The site on ubiquitin-like protein 5 posed a mixed chemical problem. Aromatic side chains, which favor cover from water, lay among acidic and basic ones, which need polar partners when buried, and most were carried on loops. A binder, here a nanobody, had to accommodate both kinds at once. Every structure and every effect on binding described here came from computation rather than experiment.

The target sequence was: MIEVVCNDRLGKKVRVKCNTDDTIGDLKKLIAAQTGTHWSKIVLKKWYTIFKDHISLGDYEIHDGMNLELYYQ

The starting nanobody was: QVQLVESGGGLVQAGGSLRLSCAASGSISSNAFLGWYRQAPGKQREVVATSLFGDSTYYADSVKGRFTISRDNDKNTVDLQMNNLKPEDTADYYCRALVFDERYSDPIYWGQGTQVTVSS

The predicted pose of the binder on its target:
Amino acid sequence: MIEVVCNDRLGKKVRVKCNTDDTIGDLKKLIAAQTGTHWSKIVLKKWYTIFKDHISLGDYEIHDGMNLELYYQ
Amino acid sequence: QVQLVESGGGLVQAGGSLRLSCAASGSISSNAFLGWYRQAPGKQREVVATSLFGDSTYYADSVKGRFTISRDNDKNTVDLQMNNLKPEDTADYYCRALVFDERYSDPIYWGQGTQVTVSS
């Protein structure tokens, strides 16, 4: 169980508890549940890289407390 | 496609040092994470150290201050200098590449591994 912090362009933080085995797509669905946005509208970035839905958080080296960039399409 | 070949494993006394090297074939650009993972018998594979973007690195807490990762993009290598080795560092060590590719699902490549044994 880890917590990631998703920061939008307006400075709003969405804190999500998840597992390193969760995929980026799973994380988007958790964010969507908290924000009322459809998960498919969510884009997550770090290191100038757009994270792909099928890759796990652990495989992207996303660790507890890490800040991700959150964008809506 | 990327192939990864590890070398430098072996038997070493506790307190000793060892340098692992990983040679990558194929197109490894700076648009990749290169790192070292390890797996002890009966345990899950775990990250040891990763060379990230912008000269940034990640180290597992258990190796901080003892291990140093270094990357040479000209030679397509990533090395792990392991100092002050402990019996707990005994494992198979694997090189891993995560290549960021806009066309595909950011493919992950693994080496075959090199064994490190630290005797007390």
């Amino acid at each position: 169980m880890i917590e990631v912090v998703c920061n939008d362009r307006l400075g709003k933080k969405v804190r999500v508890k998840c597992n390193t085995d969760d995929t980026i797509g799973d994380l988007k669905k958790l964010i969507a549940a908290q924000t009322g946005t459809h998960w498919s509208k969510i884009v997550l970035k770090k290191w100038y890289t757009i994270f792909k839905d099928h890759i796990s958080l652990g495989d992207y080296e996303i660790h507890d407390g890490m800040n991700l960039e959150l964008y809506y399409q | 496609q990327v192939q990864l070949v590890e070398s430098g494993g072996g038997l070493v006394q506790a307190g000793g040092s060892l340098r692992l090297s990983c040679a990558a074939s194929g197109s490894i650009s700076s648009n990749a994470f290169l790192g070292w993972y390890r797996q002890a018998p009966g345990k899950q594979r775990e990250v040891v150290a990763t060379s990230l973007f912008g000269d940034s690195t990640y180290y597992a807490d258990s190796v901080k201050g003892r291990f140093t990762i270094s990357r040479d993009n000209d030679k397509n290598t990533v090395d792990l200098q392991m100092n002050n080795l402990k019996p707990e560092d005994t494992a198979d060590y694997y090189c891993r590449a995560l290549v960021f590719d806009e066309r595909y699902s950011d493919p992950i490549y693994w080496g075959q591994g090199t064994q490190v044994t630290v005797s007390s």

Residues are numbered sequentially along each chain, not by an antibody scheme. In the starting model, the binder's CDR1 and CDR2 met the target's Trp47, Glu61 and His63, with framework Tyr37 and CDR2 Thr50 both hydrogen-bonding to Glu61. CDR3 reached the target's Thr49, Lys52, Asp59, Tyr60 and Glu61. All mutations were in the binder, and each variant was made from and compared with the reference, the best design up to that point.

The first variant had tyrosine in place of Phe33, a CDR1 residue that lay against the target's Trp47 and Glu61. Predicted affinity fell, and the complex could not be modelled with confidence. Tyrosine adds only a hydroxyl, but without a reliable structure its effect could not be traced.

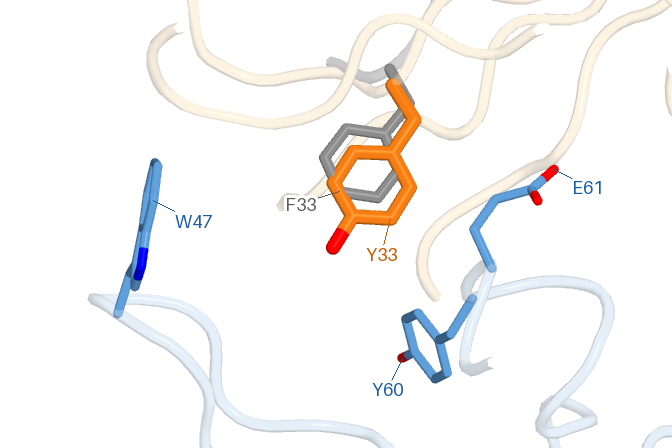
Tyrosine in place of Phe33 near the target's Trp47, Tyr60 and Glu61, with the old side chain gray, the new one orange and target residues blue. Dashes in these pictures mark polar contacts in a single prediction; only those that persist from model to model count as bonds in the text.

In CDR3, isoleucine in place of Phe100 was paired with leucine in place of Ile108. The phenylalanine had rested on the target's Thr49 and Tyr60, the isoleucine on its Asp59. This variant came out behind in the prediction, again with an uncertain binding geometry. Both positions stayed hydrophobic, so shape may have mattered, though neither mutation could be blamed individually.

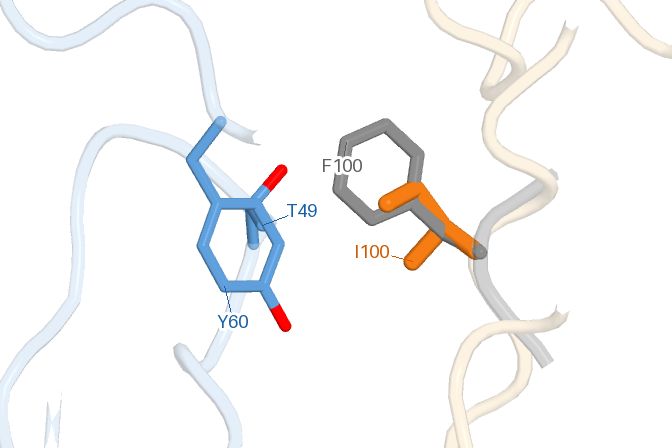
Isoleucine in place of Phe100, with the target's Thr49 and Tyr60.

Next came proline in place of Phe53 in CDR2 and aspartate in place of Ser105 in CDR3. Phe53 had leaned on the target's Trp47, while Ser105 only grazed its Lys52. Predicted affinity rose sharply, and this became the reference. Pro53 kept the tryptophan contact, and Asp105 settled against the target's Lys52 and His54. Proline may have stiffened its loop, and a carboxylate plausibly suited the lysine and histidine, but their shares of the gain were unresolved.

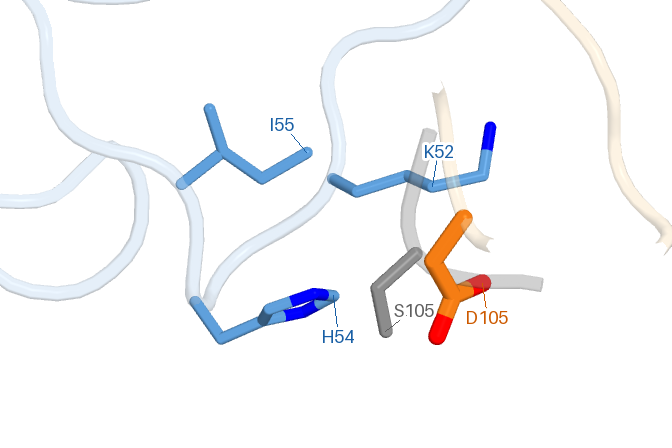
Aspartate in place of Ser105, with the target's Lys52, His54 and Ile55.

Aspartate in place of Leu52 in CDR2 was combined with serine in place of Arg96 in CDR3. The leucine had touched the target's Trp47 and Glu61, and the arginine had held its Asp59 by a salt bridge and a backbone hydrogen bond. The pair was predicted to be severely damaging, and no dependable complex emerged. Adding a negative charge and removing a positive one beside target carboxylates offered a likely explanation.

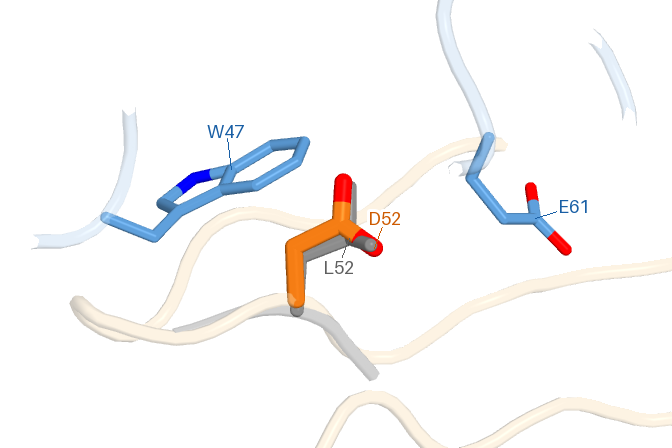
Aspartate in place of Leu52, laid onto the earlier design's pose, with the target's Trp47 and Glu61.

Within CDR2, valine in place of Pro53 accompanied asparagine in place of Tyr58, residues that had contacted the target's Trp47 and His63, respectively. Predicted affinity fell steeply. Val53 still met the tryptophan, and Asn58 traded His63 for a hydrogen bond to the target's Glu61. However, the binder's Tyr37 lost its bond to that glutamate, its Leu52 left Trp47, and its Asp106 lost a salt bridge to the target's Lys52. The disturbance seemed to have spread across the interface.

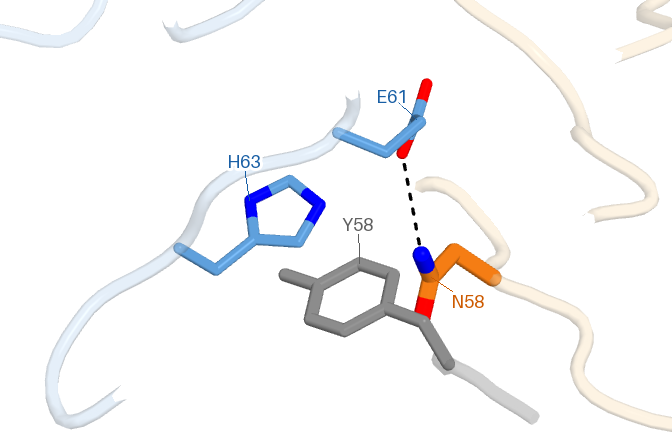
Asparagine in place of Tyr58, with the target's Glu61 and His63.

Serine in place of Asp101 altered a CDR3 residue with no persistent target contact. The mutation was predicted to be advantageous and was carried into a new reference. Ser101 made a backbone hydrogen bond with the target's Lys52, and the binder's Tyr104 came to rest on the target's His54. Asp105 gave up its packing on those two residues, although it hydrogen-bonded to the histidine. Removing a charge from this acidic loop may have let it seat differently.

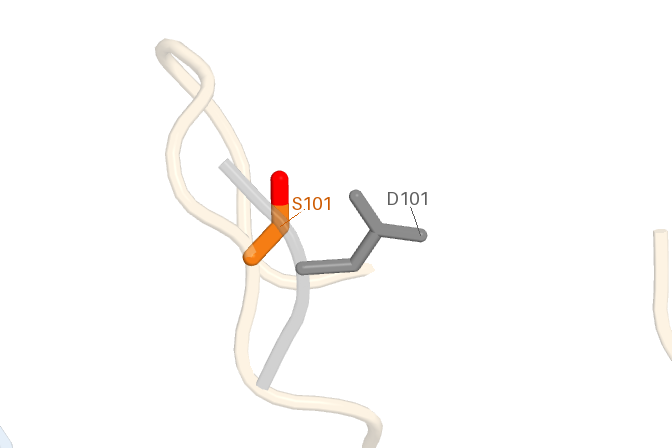
Serine in place of Asp101, with no target residue close enough to be drawn.

Phenylalanine in place of Pro53 and serine in place of Asp105 restored the starting residues at positions then touching the target's Trp47 and His54. The variant came out far behind in the prediction and had no trustworthy binding geometry. At least one of the earlier two mutations apparently still mattered alongside Ser101.

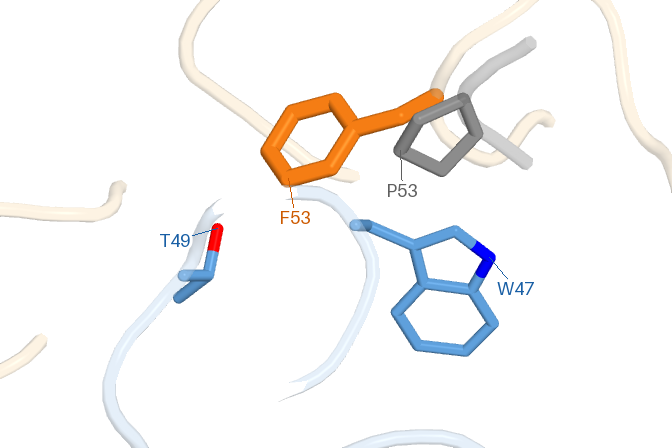
Phenylalanine in place of Pro53, with the target's Trp47 and Thr49.

Tyrosine in place of Phe33 was tried again, now that the ring contacted the target's Trp47, Tyr60 and Glu61. It was predicted to be tolerated, with no clear gain, so the reference stood. Tyr33 kept those contacts and hydrogen-bonded to the Tyr60 backbone, while the binder's Arg96 lost its salt bridge to the target's Asp59. These effects may have cancelled. The contrast with the first variant suggested that the cost of a mutation depended on the surrounding design.

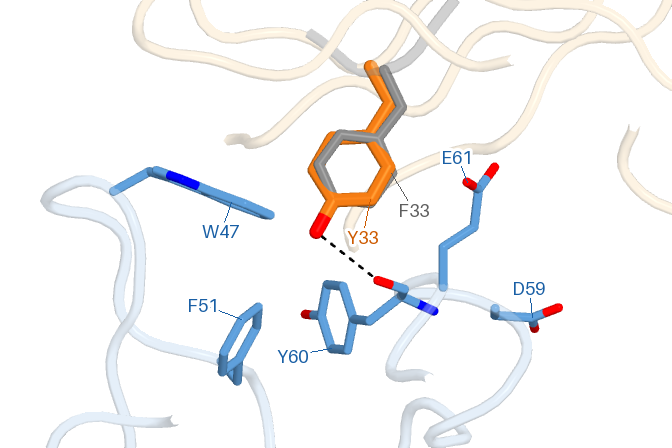
Tyrosine in place of Phe33, with the target's Trp47, Phe51, Asp59, Tyr60 and Glu61.

With histidine in place of Asp105, the hydrogen-bonding partner of the target's His54, predicted affinity fell. The new ring merely brushed the target's Lys52 and His54. Because this mutation stood alone, it gave direct support to the idea that a carboxylate suited that patch better than an imidazole.

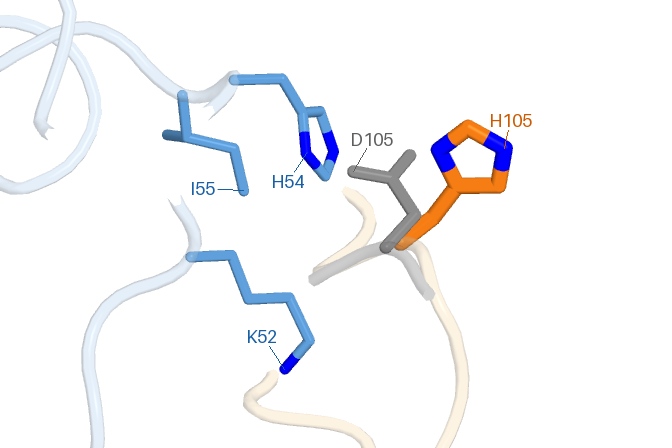
Histidine in place of Asp105, with the target's Lys52, His54 and Ile55.

Another variant carried histidine in place of Leu52, which lay on the target's Trp47, and isoleucine in place of Tyr104, which both touched and hydrogen-bonded to its His54. The combination was predicted to be damaging. The binder's new histidine kept the tryptophan contact and bonded to the target's Glu61, but the binder's Thr50 lost its own bond there and Phe33 shifted away. Ile104 touched His54 without a hydrogen bond. New contacts seemed to have displaced established ones at a net cost.

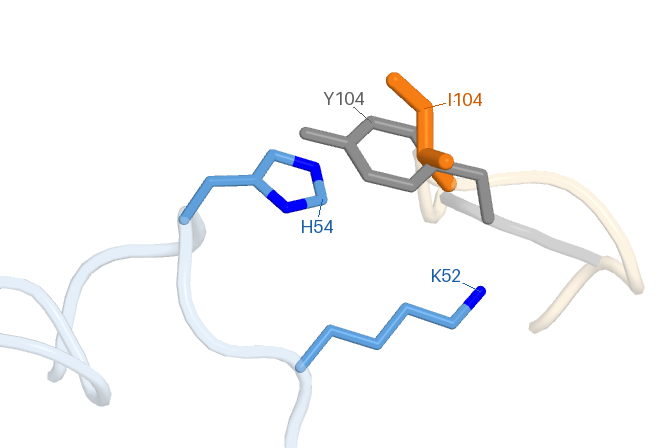
Isoleucine in place of Tyr104, with the target's Lys52 and His54.

Glutamine in place of Tyr104, on the target's His54, was joined by lysine in place of Asp106. That aspartate had formed a salt bridge with the target's Lys52, hydrogen-bonded to its Tyr60 and touched its Ile55. Predicted affinity dropped a long way. Neither new residue held a lasting contact, and the binder's Asp105 also let go of His54. Repulsion between the two lysines was a plausible cause, though the charge reversal was not tested alone.

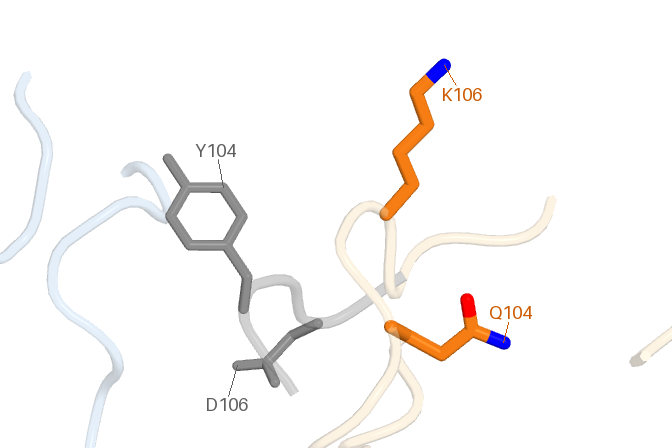
Lysine in place of Asp106 and glutamine in place of Tyr104, with the old binder laid onto the new pose and no target residue close enough to be drawn.

Threonine in place of Tyr104 and arginine in place of Ile108 changed the residues resting on the target's His54 and Asp59, respectively. The prediction put this variant far behind. Arg108 formed a salt bridge with Asp59, while Thr104 made no stable contact. The ion pair may have repaid little of the cost of shedding water, and it did not rescue a design that had lost a hold on His54.

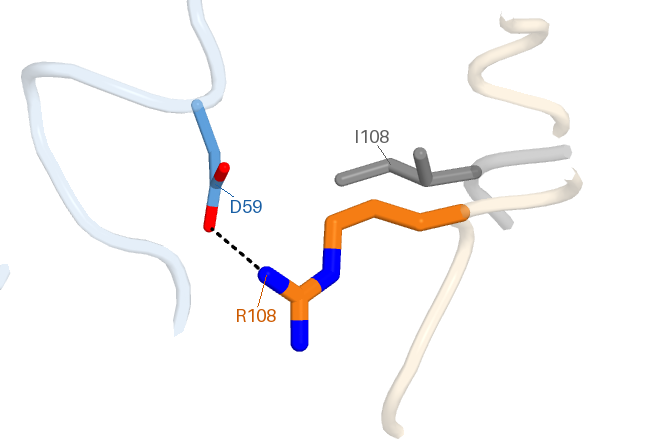
Arginine in place of Ile108, with the target's Asp59.

Glutamine in place of Phe100 was tested with glutamine in place of Asp105. The ring had covered the target's Thr49 and Tyr60, and the carboxylate had bonded to its His54. A large fall in predicted affinity followed. Gln100 touched and hydrogen-bonded to Thr49 but left Tyr60, and Gln105 scarcely reached the target's Lys52 or His54. Neutral amides were probably poor substitutes for aromatic surface, negative charge or both.

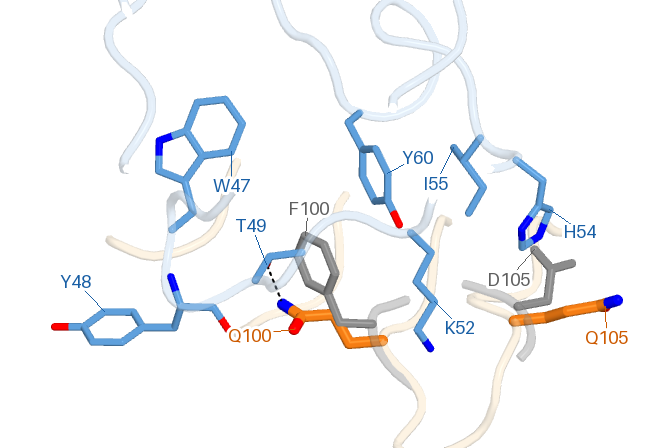
Glutamine in place of both Phe100 and Asp105, with the target's Trp47, Tyr48, Thr49, Lys52, His54, Ile55 and Tyr60.

Back in CDR2 came tyrosine in place of Leu52, which touched the target's Trp47, and glutamate in place of Gly54, which had no regular partner. This variant came out ahead in the prediction and became the reference. Tyr52 stayed on Trp47 while hydrogen-bonding to the target's His63 and Glu61 backbone, and the binder's Glu54 and Ser56 also closed onto the tryptophan. Its Phe33 moved from the target's Glu61 to Phe51, and its Arg96 lost the Asp59 salt bridge but lay against Glu61. Fuller cover of Trp47 and the added hydrogen bonds probably helped, though the credit belonged to the pair.

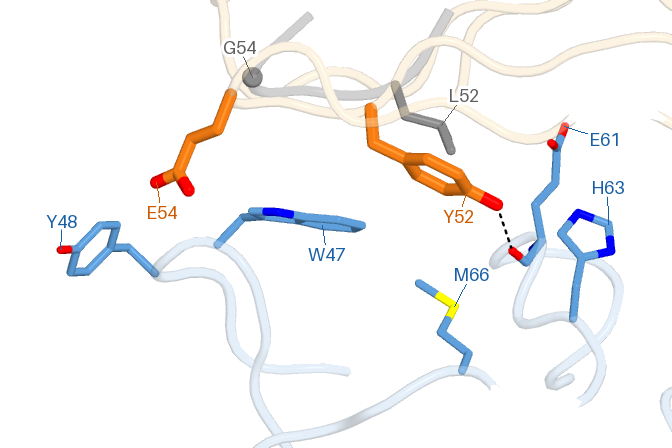
Tyrosine in place of Leu52 and glutamate in place of Gly54, with the target's Trp47, Tyr48, Glu61, His63 and Met66.

Leucine in place of Phe33 and alanine in place of Ile108 trimmed two side chains, the first touching the target's Trp47, Phe51 and Tyr60, the second its Asp59. Predicted affinity was essentially unchanged, and the reference was kept. Leu33 retained Trp47 and Tyr60, Ala108 lost contact, and the binder's Tyr52 no longer bonded to the target's His63. The binder's Phe100 now reached Trp47, perhaps compensating. Neither original side chain appeared indispensable here.

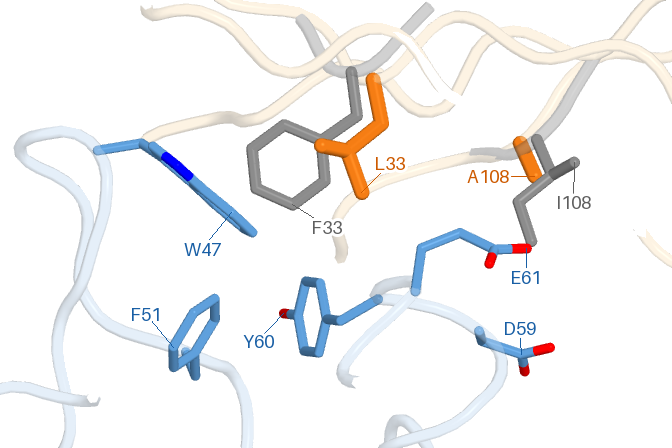
Leucine in place of Phe33 and alanine in place of Ile108, with the target's Trp47, Phe51, Asp59, Tyr60 and Glu61.

Tyrosine in place of Leu98, a CDR3 residue against the target's Tyr60, came with glutamine in place of Tyr104, against its His54. Together they were predicted to be strongly damaging. Tyr98 touched both Asp59 and Tyr60 of the target, and Gln104 kept a backbone hydrogen bond to His54 without packing on it. Farther off, the binder's Glu54 and Ser56 left the target's Trp47. The bulkier residue at 98 may have nudged the binder out of position.

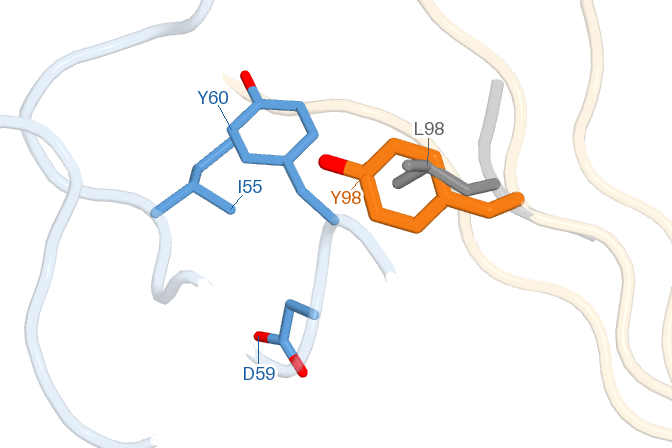
Tyrosine in place of Leu98, with the target's Ile55, Asp59 and Tyr60.

Leucine in place of Arg96 was paired with methionine in place of Phe100. The arginine had bonded to the target's Asp59 backbone and formed a salt bridge with its Glu61, while the ring lay on its Thr49, Phe51 and Tyr60. Predicted affinity fell heavily, and the model gave no reliable placement. Leucine could supply neither polar interaction, and flexible methionine may have been a poor replacement for a flat ring.

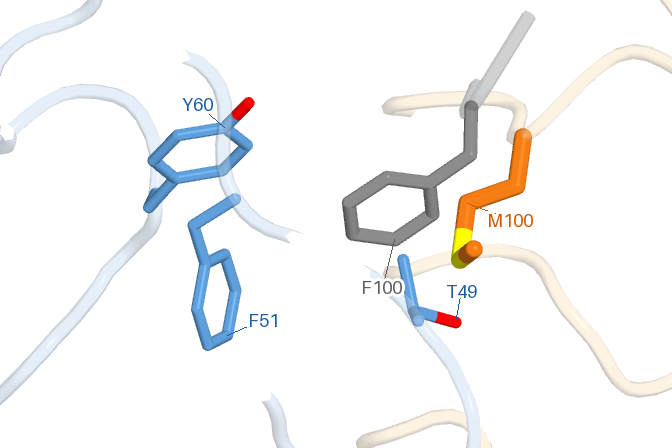
Methionine in place of Phe100, laid onto the earlier design's pose, with the target's Thr49, Phe51 and Tyr60.

Tyrosine in place of Phe33 returned, with threonine in place of Ser56. Both old residues touched the target's Trp47, and Phe33 also met its Phe51 and Tyr60. The variant came out level in the prediction and was not adopted. Both new residues stayed on Trp47, and Tyr33 kept Tyr60 but not Phe51. There seemed to be room for an extra hydroxyl and methyl, but no net reward.

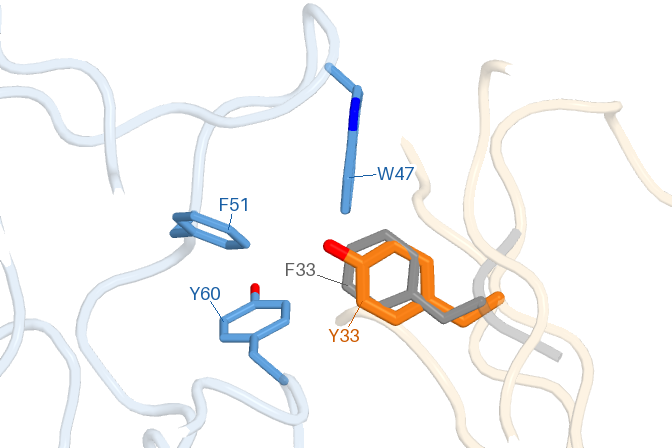
Tyrosine in place of Phe33, with the target's Trp47, Phe51 and Tyr60.

Alanine in place of Tyr104 and glutamate in place of Asp105 changed two residues hydrogen-bonded to the target's His54, on which the tyrosine also rested. The pair was predicted to be tolerated, leaving the reference as it was. Ala104 preserved the backbone hydrogen bond, and Glu105 both bonded to and lay against the histidine. The longer acid may have made up for the missing ring, which cautioned against blaming earlier losses on removal of Tyr104 alone.

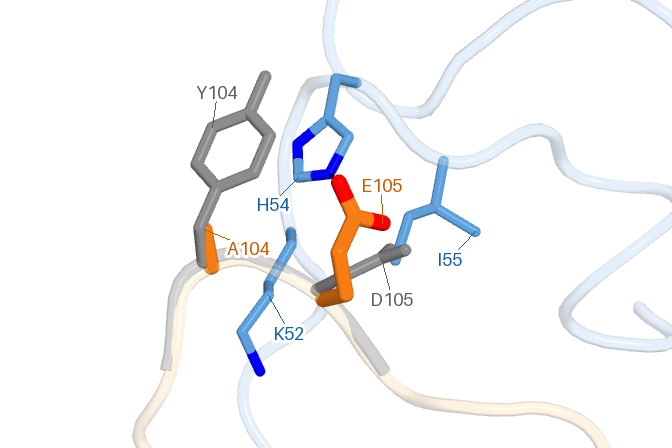
Glutamate in place of Asp105 and alanine in place of Tyr104, with the target's Lys52, His54 and Ile55.

The best design overall carried Tyr52, Pro53, Glu54, Ser101 and Asp105. Its predicted affinity was far above that of the start, and its interface was modelled with confidence.

Its sequence was: QVQLVESGGGLVQAGGSLRLSCAASGSISSNAFLGWYRQAPGKQREVVATSYPEDSTYYADSVKGRFTISRDNDKNTVDLQMNNLKPEDTADYYCRALVFSERYDDPIYWGQGTQVTVSS

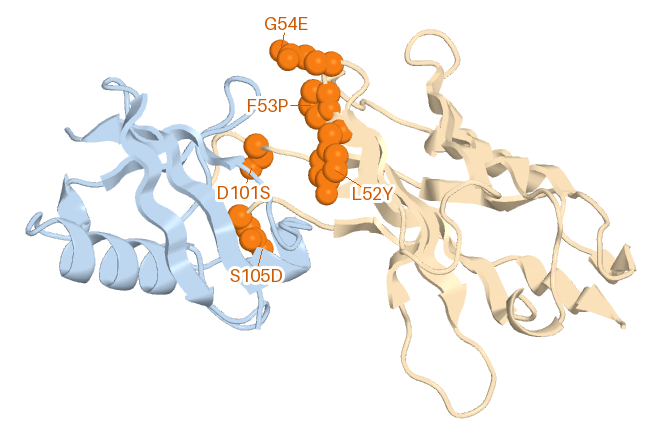
The final complex, with the target pale blue, the binder pale orange and the side chains that differ from the start as orange spheres.

The predictions favored a binder that covered the target's aromatic residues and matched the charges around them. The target's Trp47 was best served by the binder's Tyr52, Pro53, Glu54 and Ser56, together with a hydrophobic residue at 33, where phenylalanine, tyrosine and leucine all fitted the mature design. The target's Tyr60 lay under Leu98 and Phe100, and its His63 met Tyr52 and Tyr58. Its acidic Asp59 and Glu61 called for hydrogen-bond donors and positive charge, supplied by Tyr37, Thr50 and Arg96. Its Lys52 and His54 favored an acid at binder position 105, aspartate at 106, and backbone hydrogen bonds involving Ser101 and residue 104.

The predictions argued against placing like charges together, enlarging Leu98, or giving up Arg96, Phe100 or Asp106, although those lessons all rested on paired mutations. They also gave little reason to pursue a new hydrogen bond or salt bridge for its own sake, since several appeared in variants that came out behind as established contacts were lost.